A surface that mixes greasy side chains with charged and hydroxyl-bearing ones poses a chemical problem: a binder has to cover the nonpolar parts while giving the polar groups it buries a substitute for water. The site here is such a mix, spread over a helix, strands and loops of a peptidase C1A papain C-terminal domain-containing protein from Bdelloidea. The binder is an antibody Fv. All structures and binding effects here are computed, and none is measured.

Target: MVLSVVSTEVIESLHAIKTKKLVQGSSARVYDCCQTIDDPFDCLKNLTGICRQSDYPDILRQCNPNQCTIYAKFDTINRLTSKSEMTMLSWIQDSTLWAGIDASAESFMLYDKGVYDVSNCEQTIWDHVIQIVGYGVEEGRPFWICKNSWGETWGEQGYIRIVRGKNMCGIATHVIQLDSKQTSGAIRSHNIISIYFLVLLVTMAAKMGDQFN

Starting design: VH: EVQLQESGPSLVKPSQTLSLTCSVTGDSDTSSIMSWIRKFPGNKLEYMGYIEGKDYSEYHPSLKSRISITRDTSKNQYYLQLNSVTTEDTATYYCARGLVYYWGQGTSVTVSS VL: DIVLTQSPATLSVTPGDSVSLSCRASQSDDSAIHWYQQKSHESPRLLIKYIPIPSSGIPSRFSGSGSGTDFTLSINSVETEDFGMYFCQQDDDETITFGGGTKLEIK

Here is the predicted structure of the unmutated complex.
Amino acid sequence: MVLSVVSTEVIESLHAIKTKKLVQGSSARVYDCCQTIDDPFDCLKNLTGICRQSDYPDILRQCNPNQCTIYAKFDTINRLTSKSEMTMLSWIQDSTLWAGIDASAESFMLYDKGVYDVSNCEQTIWDHVIQIVGYGVEEGRPFWICKNSWGETWGEQGYIRIVRGKNMCGIATHVIQLDSKQTSGAIRSHNIISIYFLVLLVTMAAKMGDQFN
Amino acid sequence: EVQLQESGPSLVKPSQTLSLTCSVTGDSDTSSIMSWIRKFPGNKLEYMGYIEGKDYSEYHPSLKSRISITRDTSKNQYYLQLNSVTTEDTATYYCARGLVYYWGQGTSVTVSS
Amino acid sequence: DIVLTQSPATLSVTPGDSVSLSCRASQSDDSAIHWYQQKSHESPRLLIKYIPIPSSGIPSRFSGSGSGTDFTLSINSVETEDFGMYFCQQDDDETITFGGGTKLEIK
């Protein structure tokens, strides 16, 4: 279920960056039609993208791929193999990222606030998926801003800040970026991540009272 | 429309400190990573480092001992300092936004006695 | 450290020709090759953010390909505005590395 939700959110975010409008996608359709051990993106590319949540609201346990029409798509699937967080920093400028992590530590399940930096998680396996939506620095500590799928009462309104630069819990080990061709002038590339980042920071900053600088 | 413009001295003597400014004008984004890159005679490019947020900087390991990248958020300006320059630091210097995606116009610096 | 070797150093062509520019990495890199164009008296411009996707506003005659250590920028039917320098770029753990460049010039 987490694979379907996070995979849908990455495509939603790509669409929102391109069109400046966030539309909720159907993770139920992804669940019904793209059951995989790994990521569902090859399957979703064959289905040409995702549908609106309103057009496929519930898990049917049977794939009805034509119940709805596609509103968001992607052109390429870029899978990180180098564990380079510098590459991720380049990728996040244009899109959010799908990332596998080791979330088995009790401190992750009980996470409330702050920059998450622990020594008791694995860097070579993953048991959970998150969406990396941004980055920042707090008091000289760089971090990734990650959206979790455990509801808004967990962590920082459903988000976790994970320390950047040390492959924390394997955050750089299983990373996927989706990419798409852009029409000229619609979303100028020097503004794309800033617009999306502003939307996310305003949401987080309204609760926390500060912006990252 | 955002513009990046580098400025500073075109000639610096060996052993001095090179100081450059990157000015950002126009309707700017809310935040960005700003980098410095230089192009040597012969067209070789070298990434020098970046600054993120108020004062977090990361530098290329070969320059770490003599480079400083800073910013003034109120002026929307970014600064490069390179200490103890030699003639091998002669280059065109660029600032870039989005790590290395969007480049300024560049400023040529010659290090010569 | 990753070293990027671009070849040829200079490529002389007639407008209308199709060409390929090579970038070879000293270590395998599956994910982080970018391509830049720098025309005379201009700043570098990002052409390919990651193979194979051209940047916004880049003509479709430009395409990137390759994997492992061998990467190629292809220009289908070179136009007079395409002459200039082309650089590949790769990220590693701590830094960003550029290739030595290929000069595309009129024959």
């Amino acid at each position: 279920m987490v694979l379907s939700v996070v995979s849908t959110e990455v495509i939603e975010s790509l669409h929102a960056i391109k069109t400046k409008k966030l539309v909720q996608g159907s993770s139920a359709r992804v669940y019904d039609c793209c059951q995989t051990i790994d990521d569902p993106f090859d399957c979703l590319k064959n289905l040409t993208g995702i549908c609106r949540q309103s057009d496929y609201p519930d898990i049917l346990r049977q794939c009805n791929p034509n119940q709805c029409t596609i509103y968001a798509k992607f052109d390429t699937i870029n899978r990180l193999t180098s564990k380079s967080e510098m590459t991720m920093l380049s990728w996040i400028q244009d899109s959010t990222l799908w990332a596998g992590i080791d979330a088995s530590a009790e401190s992750f399940m009980l996470y409330d606030k702050g920059v998450y930096d622990v020594s008791n998680c694995e860097q070579t396996i993953w048991d959970h998926v998150i969406q990396i939506v941004g980055y920042g620095v707090e008091e000289g500590r760089p971090f990734w801003i990650c959206k979790n799928s455990w509801g808004e009462t967990w962590g920082e309104q459903g988000y976790i800040r994970i320390v950047r630069g040390k492959n924390m819990c394997g955050i750089a080990t299983h990373v996927i970026q989706l990419d798409s061709k852009q029409t000229s002038g619609a979303i100028r590339s020097h503004n794309i991540i800033s617009i999306y980042f502003l939307v996310l920071l305003v949401t987080m900053a309204a609760k926390m009272g500060d912006q990252f600088n | 429309e955002v513009q990046l413009q580098e400025s500073g001295p075109s000639l610096v003597k060996p052993s001095q400190t090179l100081s450059l400014t990157c000015s950002v004008t126009g309707d700017s984004d809310t935040s960005s990573i700003m980098s410095w890159i230089r192009k040597f005679p012969g067209n070789k490019l070298e990434y020098m480092g970046y600054i993120e947020g108020k004062d977090y900087s990361e530098y290329h390991p070969s320059l770490k001992s003599r480079i400083s990248i800073t910013r003034d958020t109120s002026k929307n300006q970014y600064y490069l300092q390179l200490n103890s320059v030699t003639t091998e630091d002669t280059a065109t210097y660029y600032c870039a936004r989005g790590l290395v995606y969007y480049w300024g116009q560049g400023t040529s610096v010659t290090v010569s006695s | 450290d990753i070293v990027l070797t671009q070849s040829p150093a200079t490529l002389s062509v007639t407008p209308g020709d199709s060409v390929s520019l090579s970038c070879r990495a000293s270590q395998s890199d599956d994910s982080a090759i970018h391509w830049y164009q720098q025309k005379s008296h201009e700043s570098p411009r990002l052409l390919i953010k990651y193979i194979p996707i051209p940047s916004s506003g880049i003509p479709s005659r430009f395409s990137g390909s390759g994997s492992g250590t061998d990467f190629t920028l292809s220009i289908n039917s070179v136009e007079t505005e395409d002459f200039g320098m082309y650089f590949c770029q790769q990220d590693d753990d701590e830094t960003i590395t550029f290739g030595g460049g290929t000069k595309l010039e009129i024959k």

Numbering runs sequentially along each chain. Binder residues are marked heavy or light, and unmarked residues belong to the target.

## Trial 1: heavy D29E

Heavy D29, in CDR-H1, only grazes H190, and D29E lengthens it while keeping the charge. The variant is predicted to bind about the same as the starting design. The glutamate reaches S194 and hydrogen-bonds to it, but the pose also shifts, and there is no net gain.

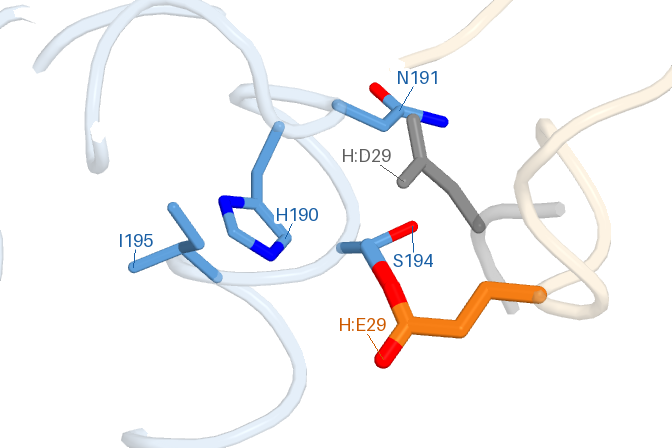
Heavy D29E near H190 and S194, with the old side chain gray, the new one orange and target residues blue. The close-ups each come from a single predicted structure, whose polar contacts are dashed; the description keeps to bonds found in a majority of the models.

## Trial 2: light P54L

Light P54, in CDR-L2, brushes K181. With leucine there, predicted affinity probably stays level with the best design so far. The leucine makes the same faint contact, which suggests a position too peripheral for extra bulk to matter.

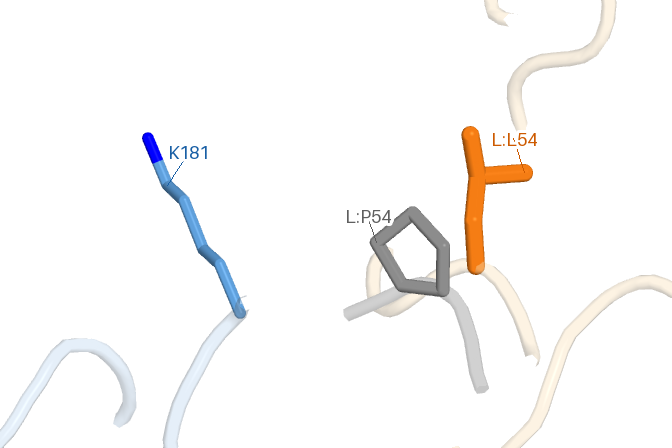
Light P54L beside K181.

## Trial 3: heavy S31N

Heavy S31, in CDR-H1, lies at the fringe of F197. The S31N variant's modelled hold is neither firmer nor looser. Asparagine skims Y135 and Y196 without forming a solid contact, while heavy L99 slips off S90.

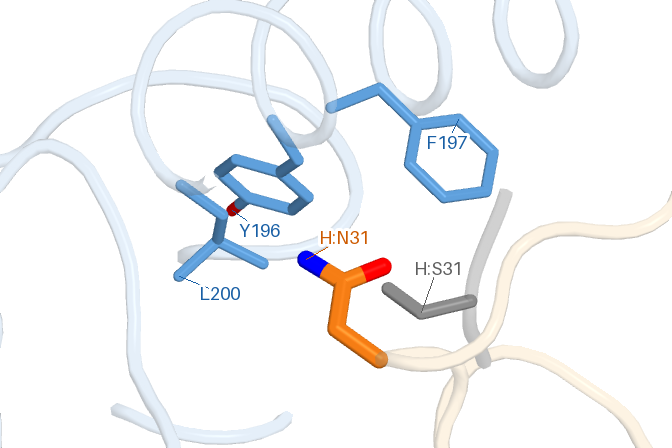
Heavy S31N near Y196, F197 and L200.

## Trial 4: light P52S

Light P52, in CDR-L2, makes marginal contact with T76. For P52S, the computed verdict is favorable, and the mutation is carried forward.

The serine itself only grazes T76 and K181. The new contacts come from nearby light Y50, which now rests against D94 and hydrogen-bonds to D94 and Q177. Removing proline's backbone constraint may let the loop place this tyrosine better.

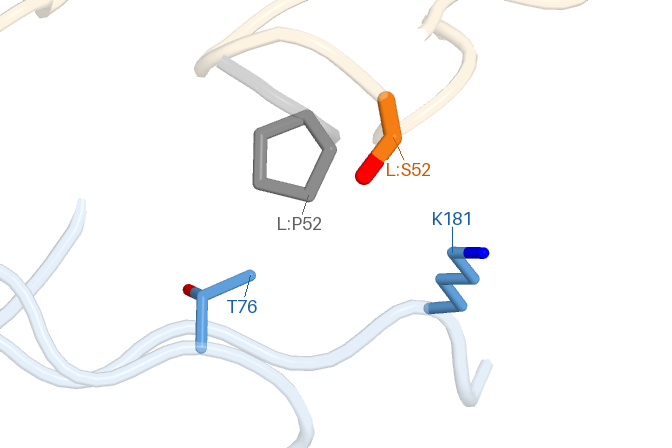
Light P52S with T76 and K181.

## Trial 5: heavy R97E

Heavy R97, in CDR-H3, leans on I192, and R97E reverses its charge. If tested, the variant is expected to come out level with the best design so far. Glutamate loses I192 and just brushes H190, so neither that packing nor the positive charge seems essential.

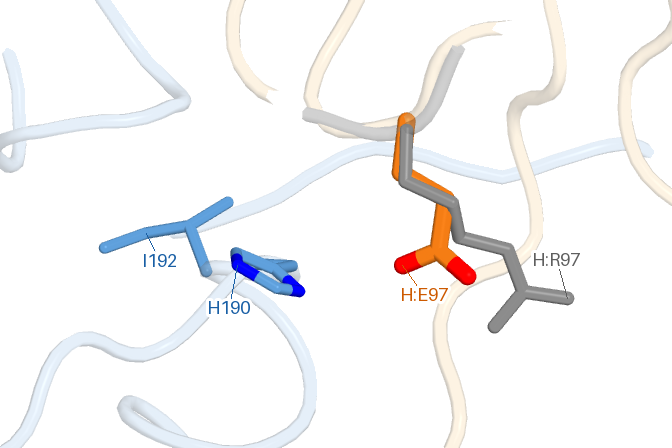
Heavy R97E near H190 and I192.

## Trial 6: heavy E52L and Y101R, light S31D and A32S

Heavy E52, in CDR-H2, lies against Y135 and V137 and forms a salt bridge with R164. Heavy Y101, in CDR-H3, touches and hydrogen-bonds to D94. In CDR-L1, light S31 has no steady partner and light A32 grazes W91. The combined variant is predicted to bind tighter, and all four mutations are kept.

Heavy L52 covers Y135, G136 and V137, a stretch of strand well suited to a nonpolar side chain. R164 loses its salt bridge but gains a hydrogen bond from heavy Y50. Heavy R101 pairs its charge with D94 and hydrogen-bonds to the side chain and backbone of S90. Light S32 hydrogen-bonds to W91, light D31 brushes N78, and light D91 settles against S90. Several of these changes could help, and the credit cannot be divided.

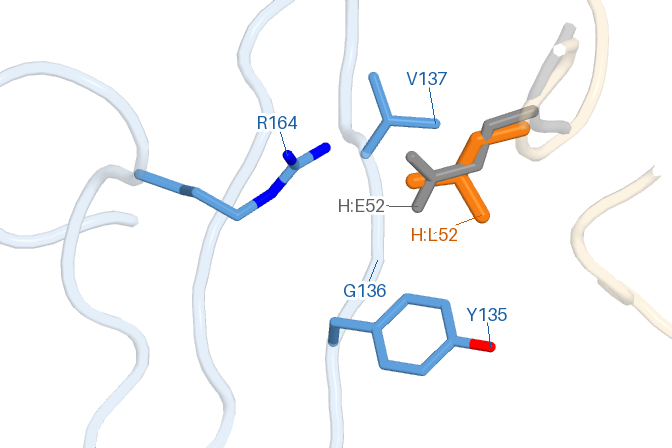
Heavy E52L with Y135, G136, V137 and R164.

## Trial 7: heavy S32T

Heavy S32, in CDR-H1, has no lasting target contact. With threonine, computed affinity stays about level. The slightly larger side chain only skims Y135, and heavy Y102 loses its contact with H190.

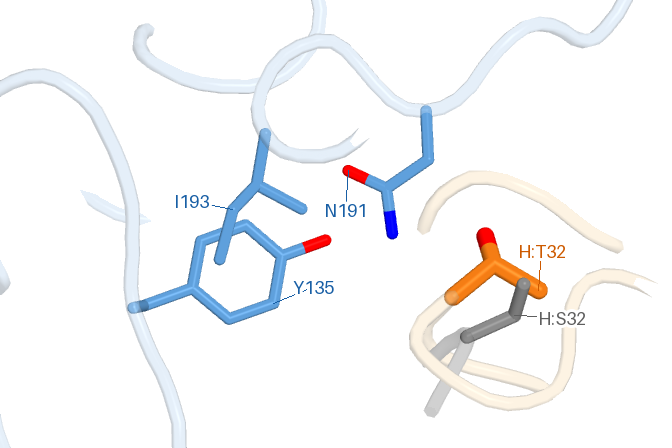
Heavy S32T near Y135, N191 and I193.

## Trial 8: light D92K

Light D92, in CDR-L3, hydrogen-bonds to S82. Judged against the best design so far, the D92K variant's predicted hold is much the same. Lysine lies along S82, and backbone hydrogen bonds connect it to S84 and T87. These neighbors are uncharged, which may be why either charge serves.

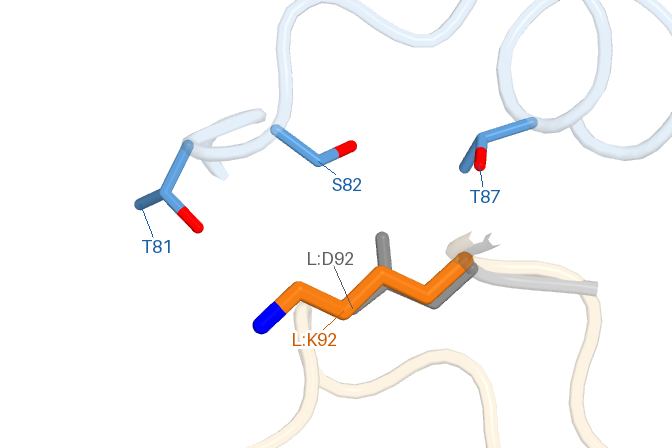
Light D92K with T81, S82 and T87.

## Trial 9: heavy G53Y

Heavy G53, in CDR-H2, just reaches V137, and G53Y adds a large aromatic side chain. The predicted verdict is strongly unfavorable.

Tyrosine makes only glancing contacts with G136, V137, F212 and N213. Meanwhile heavy L99 loses M86, and light D30 loses both L80 and its hydrogen bond to the T81 backbone. Losses on both chains suggest that the ring, or the loss of glycine's flexibility, disturbs how the whole Fv sits.

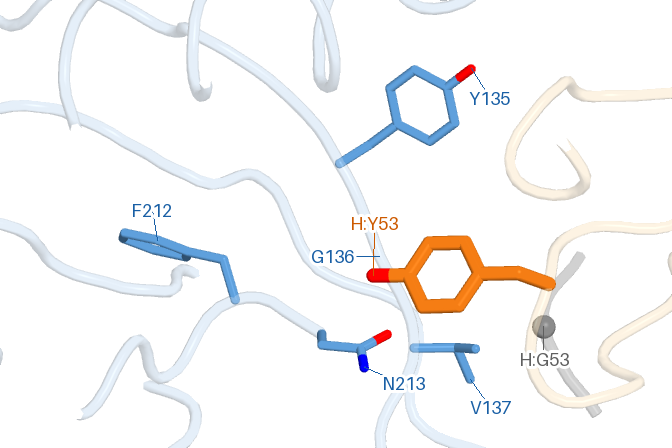
Heavy G53Y near G136, V137, F212 and N213.

## Trial 10: light D91V

Light D91, in CDR-L3, sits against S90 and hydrogen-bonds to it, with a backbone hydrogen bond to T87 as well. If D91V is tested, it is expected to come out ahead of the best design so far, so it is carried forward.

Valine gives up those bonds and nestles against M86 and T87 on the helix. Burying a carboxylate is costly, and neutral hydrogen-bond partners may not repay that cost. A compact hydrocarbon probably suits the methionine and the threonine's methyl group better.

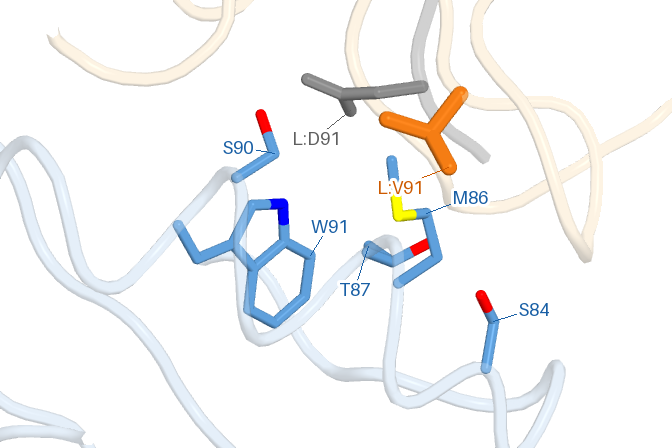
Light D91V with M86, T87, S90 and W91.

## Trial 11: light S32R

Light S32 now hydrogen-bonds to N78. The S32R variant is predicted to bind about as well as the best design so far. Arginine keeps the bond and adds packing against N78, perhaps too little to offset restraining a long, flexible side chain.

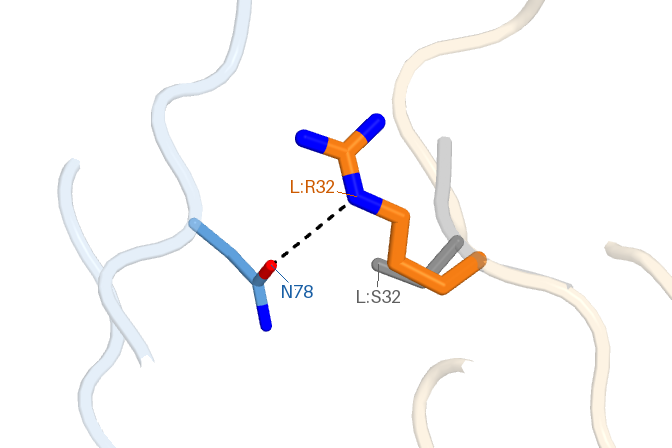
Light S32R beside N78.

## Trial 12: heavy Y56D and G98E, light D31N and I96R

Heavy Y56, in CDR-H2, covers V137, G140 and P142, and heavy G98, in CDR-H3, grazes Q93. Light D31 rests on T87, and light I96, in CDR-L3, on M86. With all four replaced, predicted affinity sinks far below the best design so far.

No reliable bound arrangement emerges, so the new contacts are unknown. Heavy Y56D and light I96R both put charge where nonpolar surfaces met, a plausible cause, though neither is tried alone.

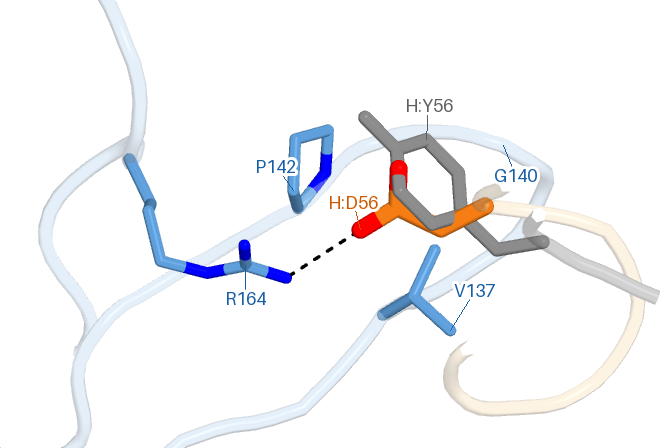
Heavy Y56D with V137, G140, P142 and R164.

## Trial 13: heavy I33K and G98L, light D93Y and T95E

Heavy I33, in CDR-H1, contacts L89 and Y135, while heavy G98 skims Q93. In CDR-L3, light D93 makes a backbone hydrogen bond to S84 and light T95 brushes M86. The variant's modelled hold is far looser.

Again the binder cannot be placed with confidence. Charges beside L89 and M86 could be responsible, as could crowding from the leucine or tyrosine.

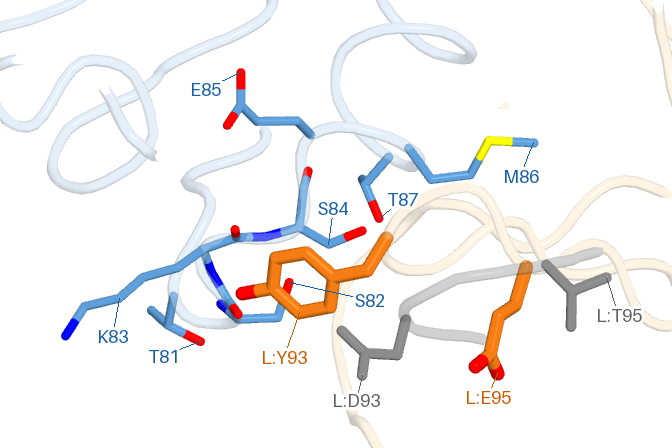
Light D93Y and T95E, laid onto the earlier design's pose, near S82, S84 and M86.

## Trial 14: heavy D29M, S31G and Y56F, light D93N

Heavy D29 and S31 both graze S194, heavy Y56 covers V137, G140 and P142, and light D93 bonds to S84 through the backbone. The computed verdict on this set is neutral.

Heavy F56 loses G140 but keeps V137 and P142, suggesting that the ring matters more than the hydroxyl. Light N93 preserves the backbone bond. Heavy M29 finds no steady partner, and heavy G31 only brushes Y135, F212 and N213.

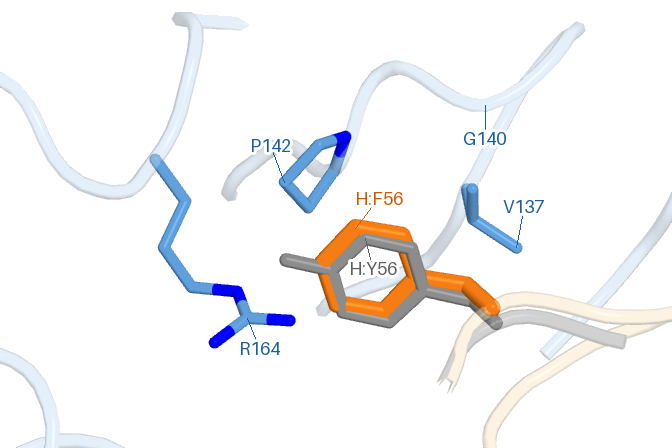
Heavy Y56F with V137, G140 and P142.

## Trial 15: heavy G98N and R101H, light D30E and V91P

Heavy G98 skims Q93, and heavy R101 engages S90, Q93 and D94. Light D30, in CDR-L1, touches and hydrogen-bonds to T81, while light V91 contacts M86 and T87. If tested, this variant is expected to finish level with the best design so far.

Heavy H101 keeps Q93 but loses S90 and trades the D94 salt bridge for a hydrogen bond. Heavy N98 reaches I192, and light P91 sits against T87 and S90. Light E30 contacts L80 and W91 and hydrogen-bonds to the T81–S82 loop. Gains and losses may cancel.

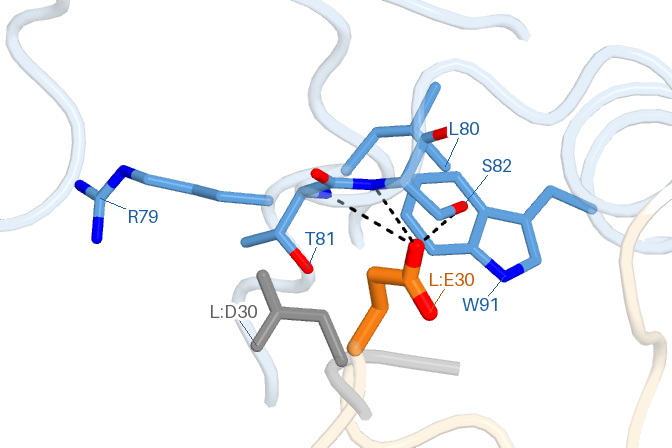
Light D30E with L80, T81, S82 and W91.

## Trial 16: heavy S32N, light D30T, D31I and V91L

Heavy S32 has no steady contact. Light D30 holds T81, light D31 rests on T87, and light V91 meets M86 and T87. The variant is predicted to bind more weakly than the best design so far.

Neither heavy N32 nor light T30 engages the target. Light I31 moves to W91 and light L91 to M86 and S90, so both leave T87, and heavy Y102 loses I192. Uncovering T87 may contribute, but no single mutation can be blamed.

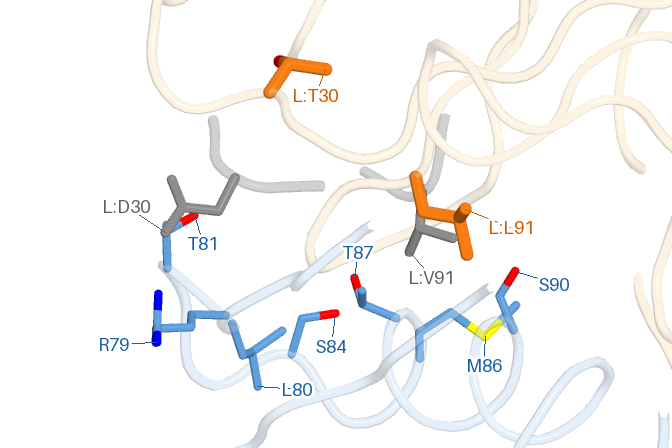
Light V91L and D30T near T81, M86, T87 and S90.

## Trial 17: light D30N

Light D30 touches and hydrogen-bonds to T81, and D30N removes its charge. Predicted affinity probably stays level. Asparagine only grazes R79 and T81, and light D93 loses its backbone bond to S84. These loop contacts appear dispensable, so losing T81 is unlikely to explain the previous trial by itself.

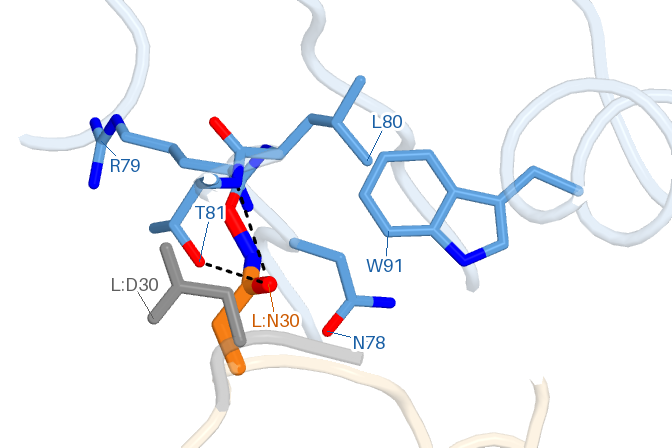
Light D30N near R79, L80 and T81.

## What this target wants

The best design overall is the one from trial 10, carrying heavy E52L and Y101R and light S31D, A32S, P52S and D91V. It is predicted to bind far better than the start, with a confidently modelled interface.

Final design: VH: EVQLQESGPSLVKPSQTLSLTCSVTGDSDTSSIMSWIRKFPGNKLEYMGYILGKDYSEYHPSLKSRISITRDTSKNQYYLQLNSVTTEDTATYYCARGLVRYWGQGTSVTVSS VL: DIVLTQSPATLSVTPGDSVSLSCRASQSDDDSIHWYQQKSHESPRLLIKYISIPSSGIPSRFSGSGSGTDFTLSINSVETEDFGMYFCQQVDDETITFGGGTKLEIK

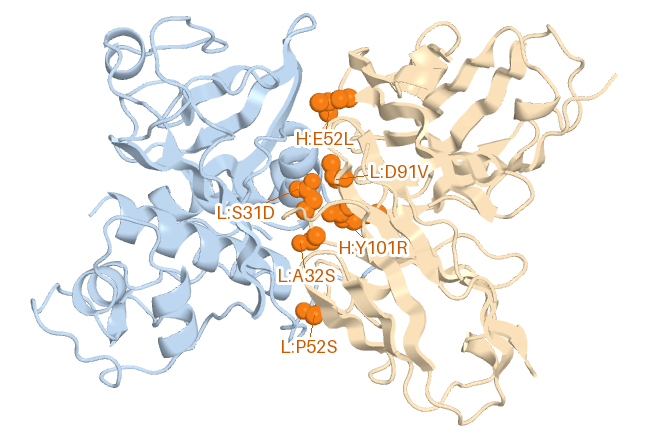
The final complex, with the target pale blue, the binder pale orange and side chains that differ from the start as orange spheres.

The predictions favor nonpolar cover for M86, T87 and L89 on the helix, supplied by a compact valine at light 91 along with light I96 and heavy I33 and L99. The stretch from Y135 to P142 takes similar chemistry, with leucine at heavy 52 and an aromatic ring at heavy 56.

Polar partners are favored around D94: a salt bridge from light K49, a hydrogen-bond donor such as arginine at heavy 101, and light Y50, which also bonds to Q177 once light 52 is serine.

The predictions argue against bulk at heavy 53 and an aspartate at light 91. Less certainly, since those mutations come in groups, they disfavor charge at heavy 33, heavy 56 and light 96. Extra contacts around the rim, as at heavy 29 and light 92, bring no predicted gain.